Shaping a minibinder against an isochorismatase-like protein

This site on a bacterial isochorismatase-like domain-containing protein posed a mixed chemical problem. Hydrophobic and charged side chains sat together on a helix, next to loops with exposed backbone. Covering such a surface means displacing water from polar groups, which then need suitable new partners.

The target sequence was: MQKQLYYRGEKDAGKVRSWKKKLQEVCKRRNAFHLHQAALLVVDMQHYFLDEDSHAFVPSSPAILPNVSRLVQLFRSAGRPVIFTYFAVKEGEEDPIGRWWGRTVYEGTPESGIVQELQPLAGELVLRKPSYSSFHGTVLEEFLKSRDTRNLVVTGVLTNLCCETAAREAFSCGFDVFVPPDATAAFNEEMHLGSLLNLSYGFATPLTTDELLHSA

The starting minibinder, two helices joined by a loop, was: MTDDERELARLEREFDEADDRREAYGKANGLTPDADRDPQFVAHFEELQDYVKLMREARRKLQ

Predicted structure:
Amino acid sequence: MQKQLYYRGEKDAGKVRSWKKKLQEVCKRRNAFHLHQAALLVVDMQHYFLDEDSHAFVPSSPAILPNVSRLVQLFRSAGRPVIFTYFAVKEGEEDPIGRWWGRTVYEGTPESGIVQELQPLAGELVLRKPSYSSFHGTVLEEFLKSRDTRNLVVTGVLTNLCCETAAREAFSCGFDVFVPPDATAAFNEEMHLGSLLNLSYGFATPLTTDELLHSA
Amino acid sequence: MTDDERELARLEREFDEADDRREAYGKANGLTPDADRDPQFVAHFEELQDYVKLMREARRKLQ
């Protein structure tokens, strides 16, 4: 699989419009977004995926970082939950991702750290996960319900792996799910758009970052 | 409401209260989860995980 810098931010606004058109053609349910009942999930925005010298560097991830940051500020300003996840395993823990990819991330290493631009605030929920799932073995579902959450916005990396897994699971938990095409990233455009097409067909409403910001 | 439904509702309230304590403790002590090994912070998170186990078990009884 070949890595690709397919999205560079604002200079690719036309690409975001093209994606949105394709996604809207297959989208079965256009849920309204209600910030007062929403939570933001920021998936794996950590050095392992965002540092250029990392084995798992996602070339388009620096370009989504401003969009994720703007969404974080929106949810914080509205008093709504922002939840962060990071991928890391503990010594002796089962590591199916490490077996599949040949490398892993251990808790406590620099690679496991969430990037400074998105530093969680004291009191915000930060979840370590040793797999793709943000829900399996975590408090996420119960936390979201305890905060009267109906809408879940899924952002971060990778679109077609941890983000897709979170979106599909959140749908199964009964949440209305939103996946911003310009606040998620994958290794290349083909996998990014492919995942978003399937998600838009059966699991999530594709709203852009600007659409979410202006819905508030 | 059945006894099983009442038990789940009680656990949901207790989870909410435990999560409030976790959040308040983190704010009061300036704790970021990725930087700190504070034993009480860890204990708050473990309490939530324990409630989740109980709540999921209680939900299974209602299915």
């Amino acid at each position: 699989m070949q890595k690709q810098l397919y999205y560079r931010g604002e200079k690719d606004a036309g690409k975001v419009r093209s994606w949105k058109k394709k996604l809207q053609e297959v989208c079965k349910r256009r849920n309204a977004f209600h910030l007062h009942q929403a939570a933001l999930l920021v998936v794996d925005m950590q050095h392992y995926f965002l540092d250029e010298d990392s084995h798992a560097f996602v070339p388009s991830s620096p370009a989504i970082l401003p969009n994720v940051s703007r969404l974080v500020q929106l949810f914080r300003s509205a008093g709504r939950p922002v939840i962060f996840t990071y991928f890391a395993v503990k010594e002796g823990e089962e590591d199916p991702i490490g077996r599949w990819w040949g490398r892993t991330v251990y808790e406590g290493t620099p690679e496991s750290g969430i990037v400074q631009e998105l530093q969680p605030l004291a009191g915000e929920l930060v979840l370590r996960k040793p797999s793709y799932s943000s829900f399996h073995g975590t408090v996420l579902e119960e936390f979201l319900k305890s905060r009267d959450t109906r809408n879940l916005v899924v952002t971060g990396v990778l679109t077609n792996l941890c983000c897709e897994t979170a979106a599909r699971e959140a749908f199964s938990c009964g949440f209305d799910v939103f996946v911003p095409p310009d606040a998620t990233a994958a290794f290349n455009e083909e996998m990014h758009l492919g995942s978003l097409l399937n998600l838009s067909y059966g699991f999530a409403t594709p709203l852009t970052t600007d659409e979410l910001l202006h819905s508030a | 409401m059945t006894d099983d439904e009442r038990e789940l509702a009680r656990l949901e309230r207790e989870f909410d209260e435990a999560d409030d304590r976790r959040e308040a403790y983190g704010k009061a002590n300036g704790l970021t989860p990725d930087a700190d090994r504070d034993p009480q912070f860890v204990a708050h998170f473990e309490e939530l995980q324990d409630y989740v186990k109980l709540m999921r078990e209680a939900r299974r009884k209602l299915q």

All structures and binding outcomes here were computed predictions, and none was measured experimentally. Each design was made from the baseline, meaning the best design up to that point, and compared with it. Residues numbered up to 63 belong to the binder, and all higher numbers belong to the target.

The first design, L31V with V52K, was predicted to bind far less tightly than the baseline. Leu31 in the loop had only grazed the target's Ala122 and Gly123, while Val52 in the second helix had rested against Val139 and Glu142. The variant could not be placed reliably. Burying a lysine beside Val139 may have been costly, but the two swaps were not tested separately.

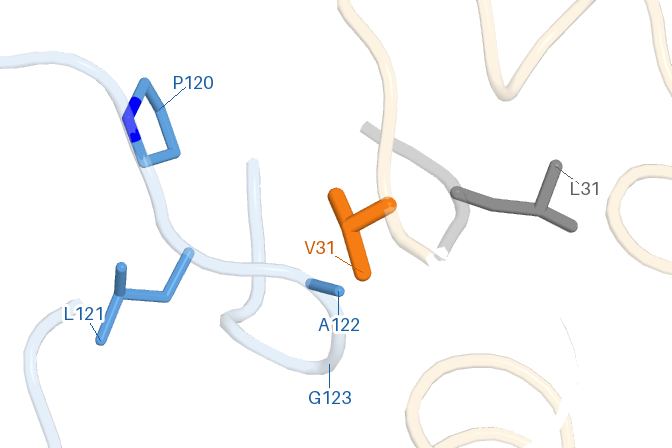
L31V laid onto the earlier pose, with the old side chain gray, the new one orange and target residues Pro120 to Gly123 blue. Each close-up shows one of several predicted models, with close polar atoms joined by dashes; the description keeps to bonds found in a majority of the models.

Following R22P, predicted binding was sharply reduced. Arg22 in the first helix had hydrogen-bonded to the backbone of Gly123, and the variant had no dependable binding position. Proline cannot donate that bond and tends to break helices, so either effect could have contributed.

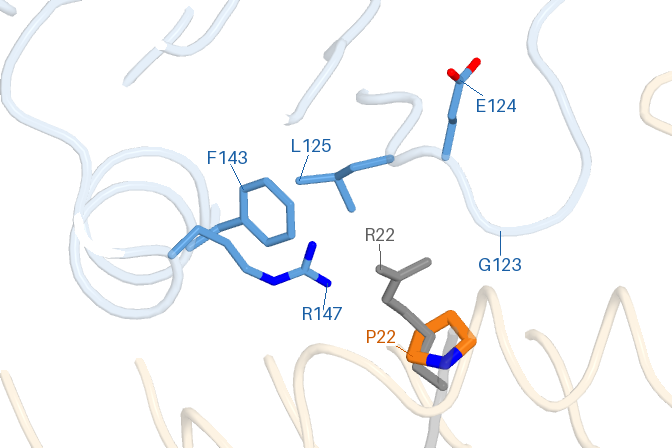
R22P laid onto the earlier pose, with target Gly123, Leu125, Phe143 and Arg147.

Modelled affinity increased with M55I, which joined the baseline. Both side chains lay against the target's Glu142 from the second helix, so the contacts did not explain the gain.

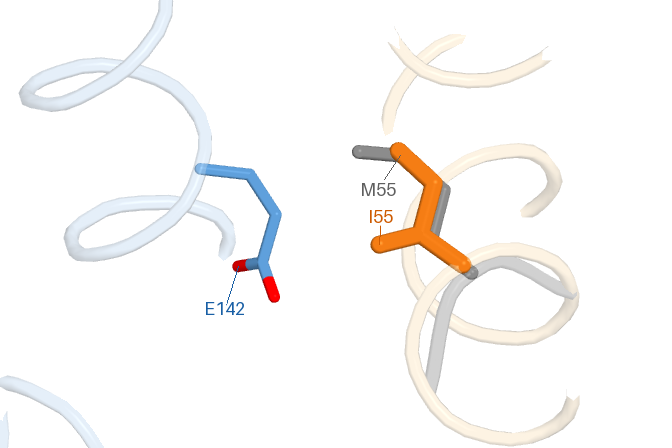
M55I beside target Glu142.

Applied to this baseline, P33Q was predicted to benefit binding, and it was kept. Pro33 in the loop had no consistent contact in the baseline. Gln33 nestled against Tyr86, Gly113, Ile114 and Val126 and hydrogen-bonded to the backbone of Ser112 and Ile114. Leu31 also gained a backbone-to-backbone hydrogen bond with Gly123. Glutamine's amide can both donate and accept hydrogen bonds, which probably suited this stretch of exposed main chain.

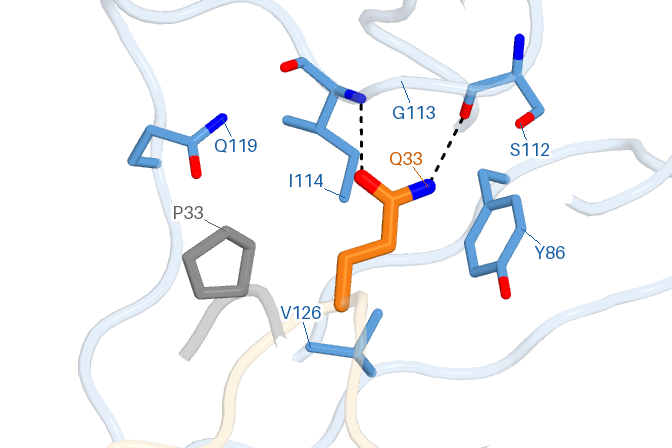
P33Q among target Tyr86, Ser112, Gly113, Ile114 and Val126.

The D19T variant bound less strongly than the baseline in the prediction. Asp19 in the first helix had touched Phe143 and formed a salt bridge with Arg147. Threonine kept the Phe143 contact but offered Arg147 only a hydrogen bond. Arg22 lost its bond to Gly123 and Phe15 lost contact with Val139, although Phe45 picked up Leu125. The negative charge may have helped Arg22 sit close to the similarly positive Arg147.

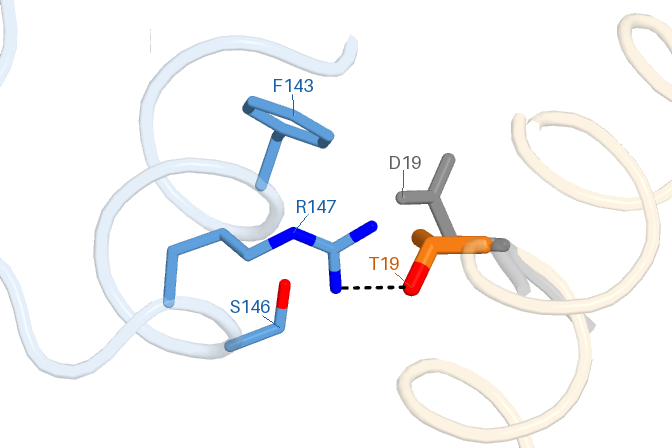
D19T with target Phe143, Ser146 and Arg147.

Where K27L was made, computed affinity was roughly preserved. Lys27 in the first helix had skimmed Ala122 and Gly123. Leucine settled against Ala122, and Thr32 reached Pro120, but the extra contact brought no clear benefit and the baseline kept lysine.

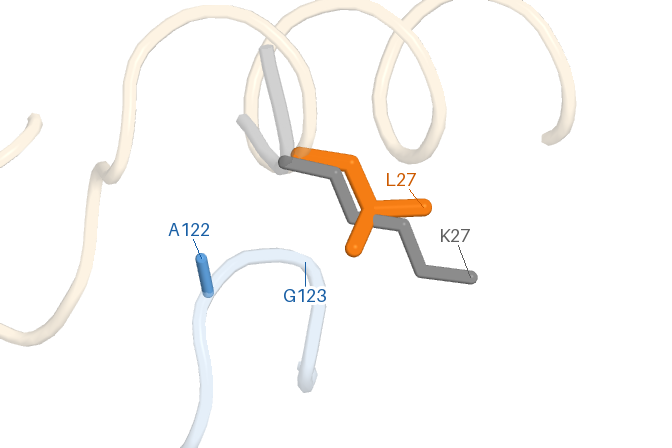
K27L near target Ala122 and Gly123.

The design combining V52M and I55F was expected to bind much less tightly than the baseline. Val52 had lain against Val139 and Glu142, and Ile55 against Glu142. No trustworthy complex emerged with the larger pair. They may have crowded the target helix, though either alone could have been responsible.

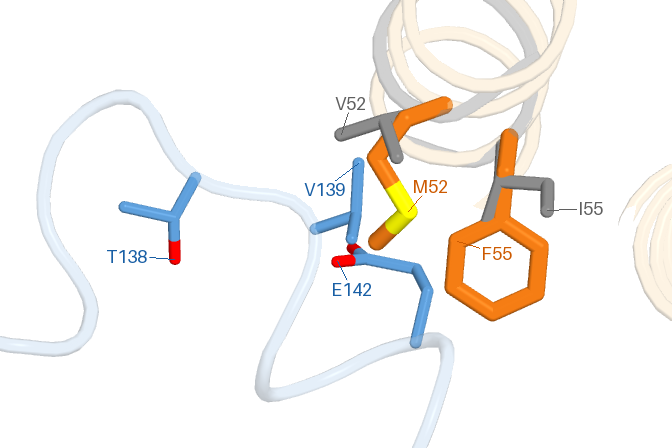
V52M and I55F laid onto the earlier pose, with target Thr138, Val139 and Glu142.

After R22Q and K27E together, modelled binding was greatly reduced. Arg22 had bonded to Gly123, with Lys27 at the fringe of the same target loop, and the variant's placement was uncertain. The shorter glutamine perhaps could not reach that backbone, but the charge reversal at position 27 may also have mattered.

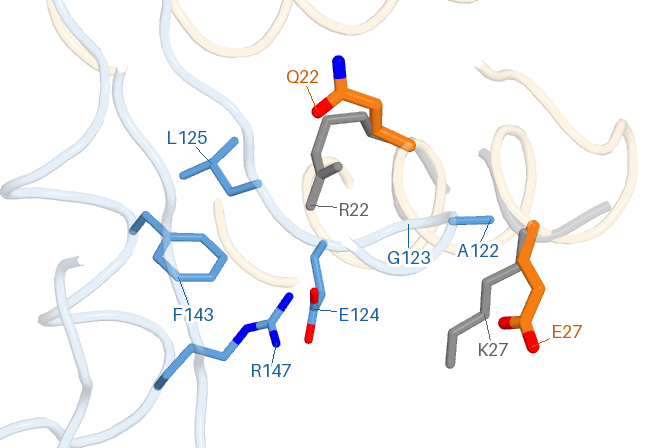
R22Q and K27E laid onto the earlier pose, with target Ala122, Gly123, Glu124 and Arg147.

Relative to the baseline, predicted affinity decreased with E23D. Glu23 in the first helix had leaned on Gly123 and formed a salt bridge with Arg147, whereas aspartate hardly reached either. Since the charge was unchanged, the missing methylene was the likely cause.

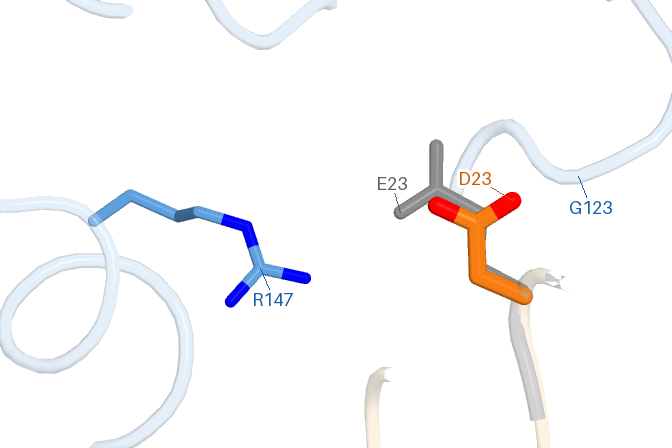
E23D with target Gly123 and Arg147.

L31I was predicted to be about neutral for binding and was not carried forward. The hydrogen bond to Gly123 survived, as was reasonable for a bond made by the main chain. Thr32 gained contact with Pro120 and Asp36 a salt bridge with Lys90, without an evident payoff.

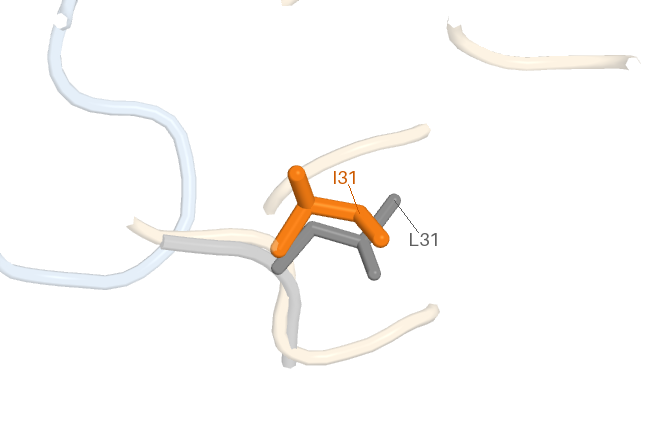
L31I, with no target residue close enough to be drawn.

The E23L variant was computed to bind far more weakly than the baseline. Leucine still touched Gly123 but gave up the salt bridge to Arg147. A hydrocarbon side chain there may have restricted the arginine's access to water while offering no polar partner in return.

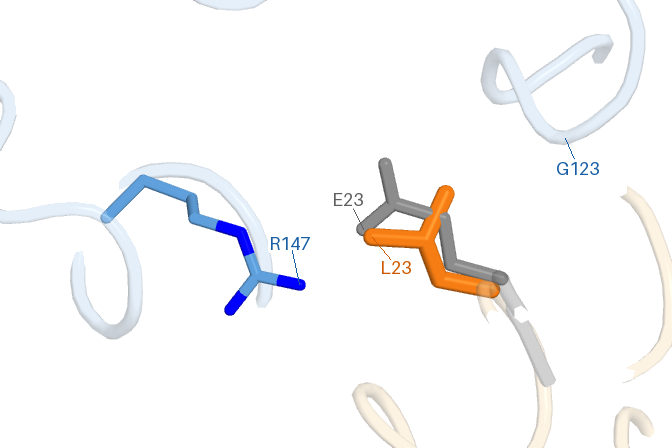
E23L with target Gly123 and Arg147.

With D16A and F45M, predicted affinity climbed, and both swaps entered the baseline. In the first helix, Asp16 had rested on Ser146, which alanine only brushed. In the second, Phe45 had contacted Leu127 and Val139, and methionine retained just Val139. Nearby, Gln49 gained a hydrogen bond to the backbone of Gly137. Flexible methionine may have let the second helix settle better, and alanine generally favors helices, but neither swap could be credited alone.

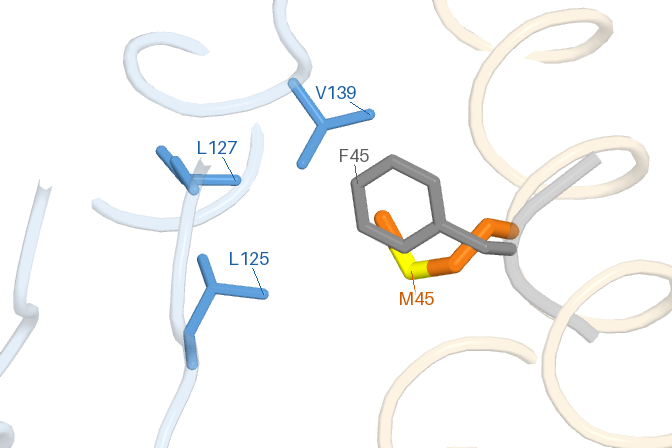
F45M with target Leu125, Leu127 and Val139.

The R22Y design was expected to bind far less tightly than this new baseline. Tyrosine made no lasting contact where arginine had bonded to Gly123, and the binder shifted on the target. Phe15 lost Val139, Leu31 lost its bond to Gly123, and Gln33 lost Gly113. This spread suggested that Arg22 helped position both the first helix and the loop.

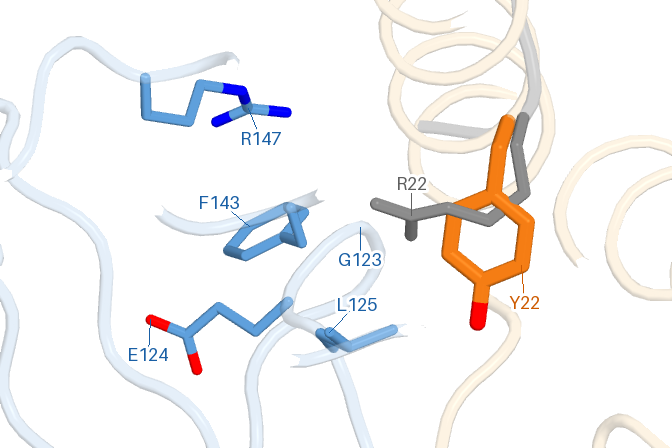
R22Y with target Gly123, Leu125, Phe143 and Arg147.

Following E23K and G26A, predicted binding was essentially unaltered, and neither was kept. Lysine still lay against Gly123 but put a positive charge near Arg147 in place of the salt bridge. Ala26 in the first helix, like the glycine before it, scarcely met Ala122 and Gly123. Thr32 gained contact with Ala122, while Leu31 lost its backbone bond. Length and a water-compatible tip may have mattered more at position 23 than the sign of the charge, or Ala26 may have offset a loss by steadying the helix.

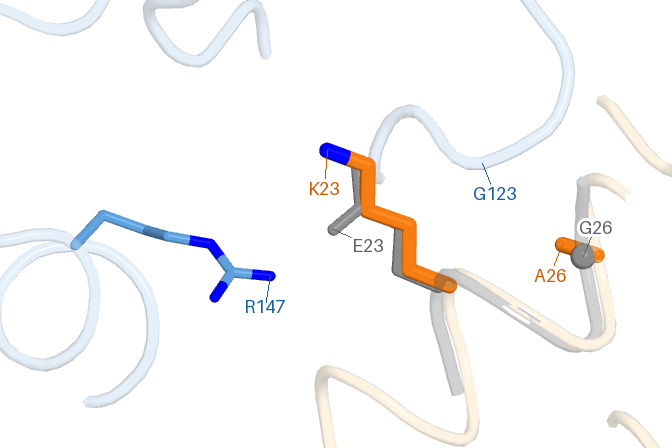
E23K and G26A with target Gly123 and Arg147.

Computed affinity fell below the baseline with L31F and L48F. Phe31 kept the backbone bond to Gly123. In the second helix, Phe48 pressed on Val139 and Phe143, where leucine had only grazed Val139. Arg22 gained contact with Leu125, but Arg59 lost its salt bridge to Glu141. The added bulk may have disturbed the fit farther along the helix.

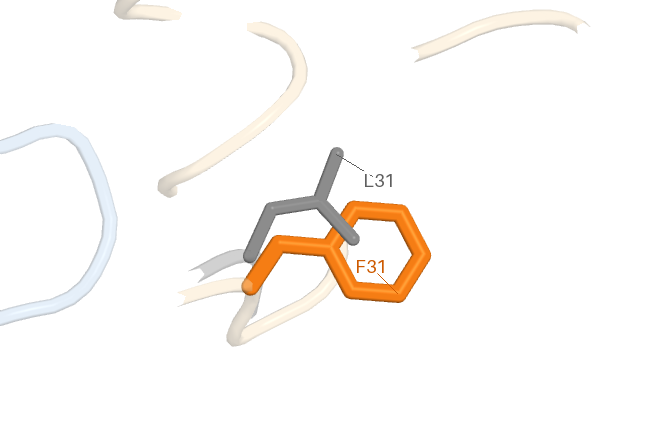
L31F, with no target residue near enough to be shown.

Together, R22H and E23F were predicted to be severely detrimental to binding. They removed the side chains that had bonded to Gly123 and paired with Arg147, and no reliable arrangement was found. Single swaps had shown both positions to be sensitive, so either could have accounted for the drop.

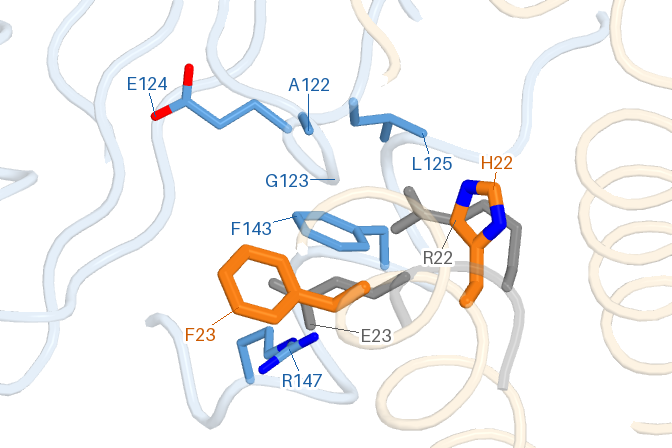
R22H and E23F laid onto the earlier pose, with target Gly123, Leu125, Phe143 and Arg147.

The design with D20A and E46K was modelled as binding about as strongly as the baseline, which stayed in place. Asp20 in the first helix had made only glancing contact with Arg147, and alanine had no steady partner. Position 46 in the second helix did not engage the target consistently with either charge, which probably explained the tolerance.

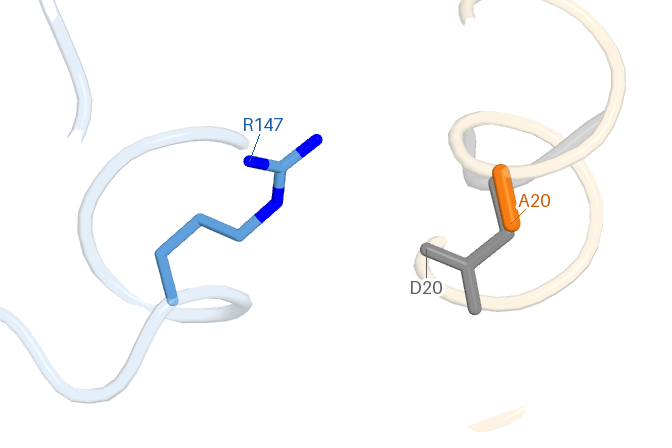
D20A near target Arg147.

The best design overall carried D16A, P33Q, F45M and M55I. It was predicted to bind far better than the start, with a confidently modelled interface.

Its sequence was: MTDDERELARLEREFAEADDRREAYGKANGLTQDADRDPQFVAHMEELQDYVKLIREARRKLQ

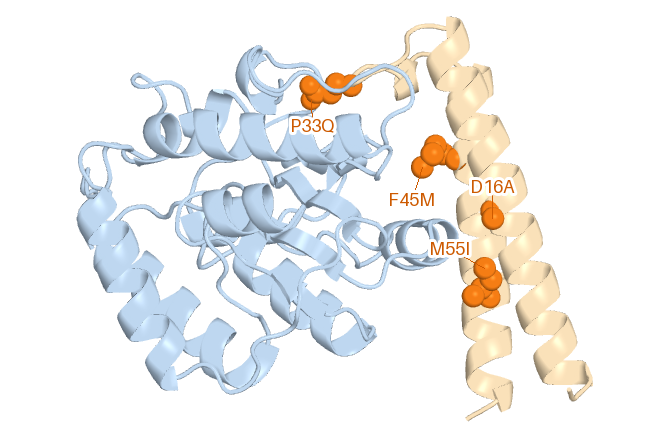
The whole final complex, with the target pale blue, the binder pale orange and the side chains that differ from the start as orange spheres.

Taken together, the predictions favored a binder that hydrogen-bonded to the target's exposed backbone, with Arg22 and the main chain of residue 31 meeting Gly123, Gln33 meeting Ser112 and Ile114, and Gln49 meeting Gly137. Every design that replaced Arg22 fared far worse, even though arginine sat near a like charge. Around the target's Arg147, the preference was for aspartate at position 19 and a long, polar side chain such as glutamate at 23.

Along the target helix, the favored design covered the patch around Val139, Glu142 and Phe143 with hydrophobic Phe15, Met45, Val52 and Ile55, with Met45 tested only alongside Ala16. Arg56 paired with Glu142, and Arg59 with both Glu141 and Glu142. The predictions argued against a shorter or hydrophobic residue at 23 and, less certainly because those swaps came in pairs, against lysine at 52 or extra bulk at 31, 48, 52 and 55.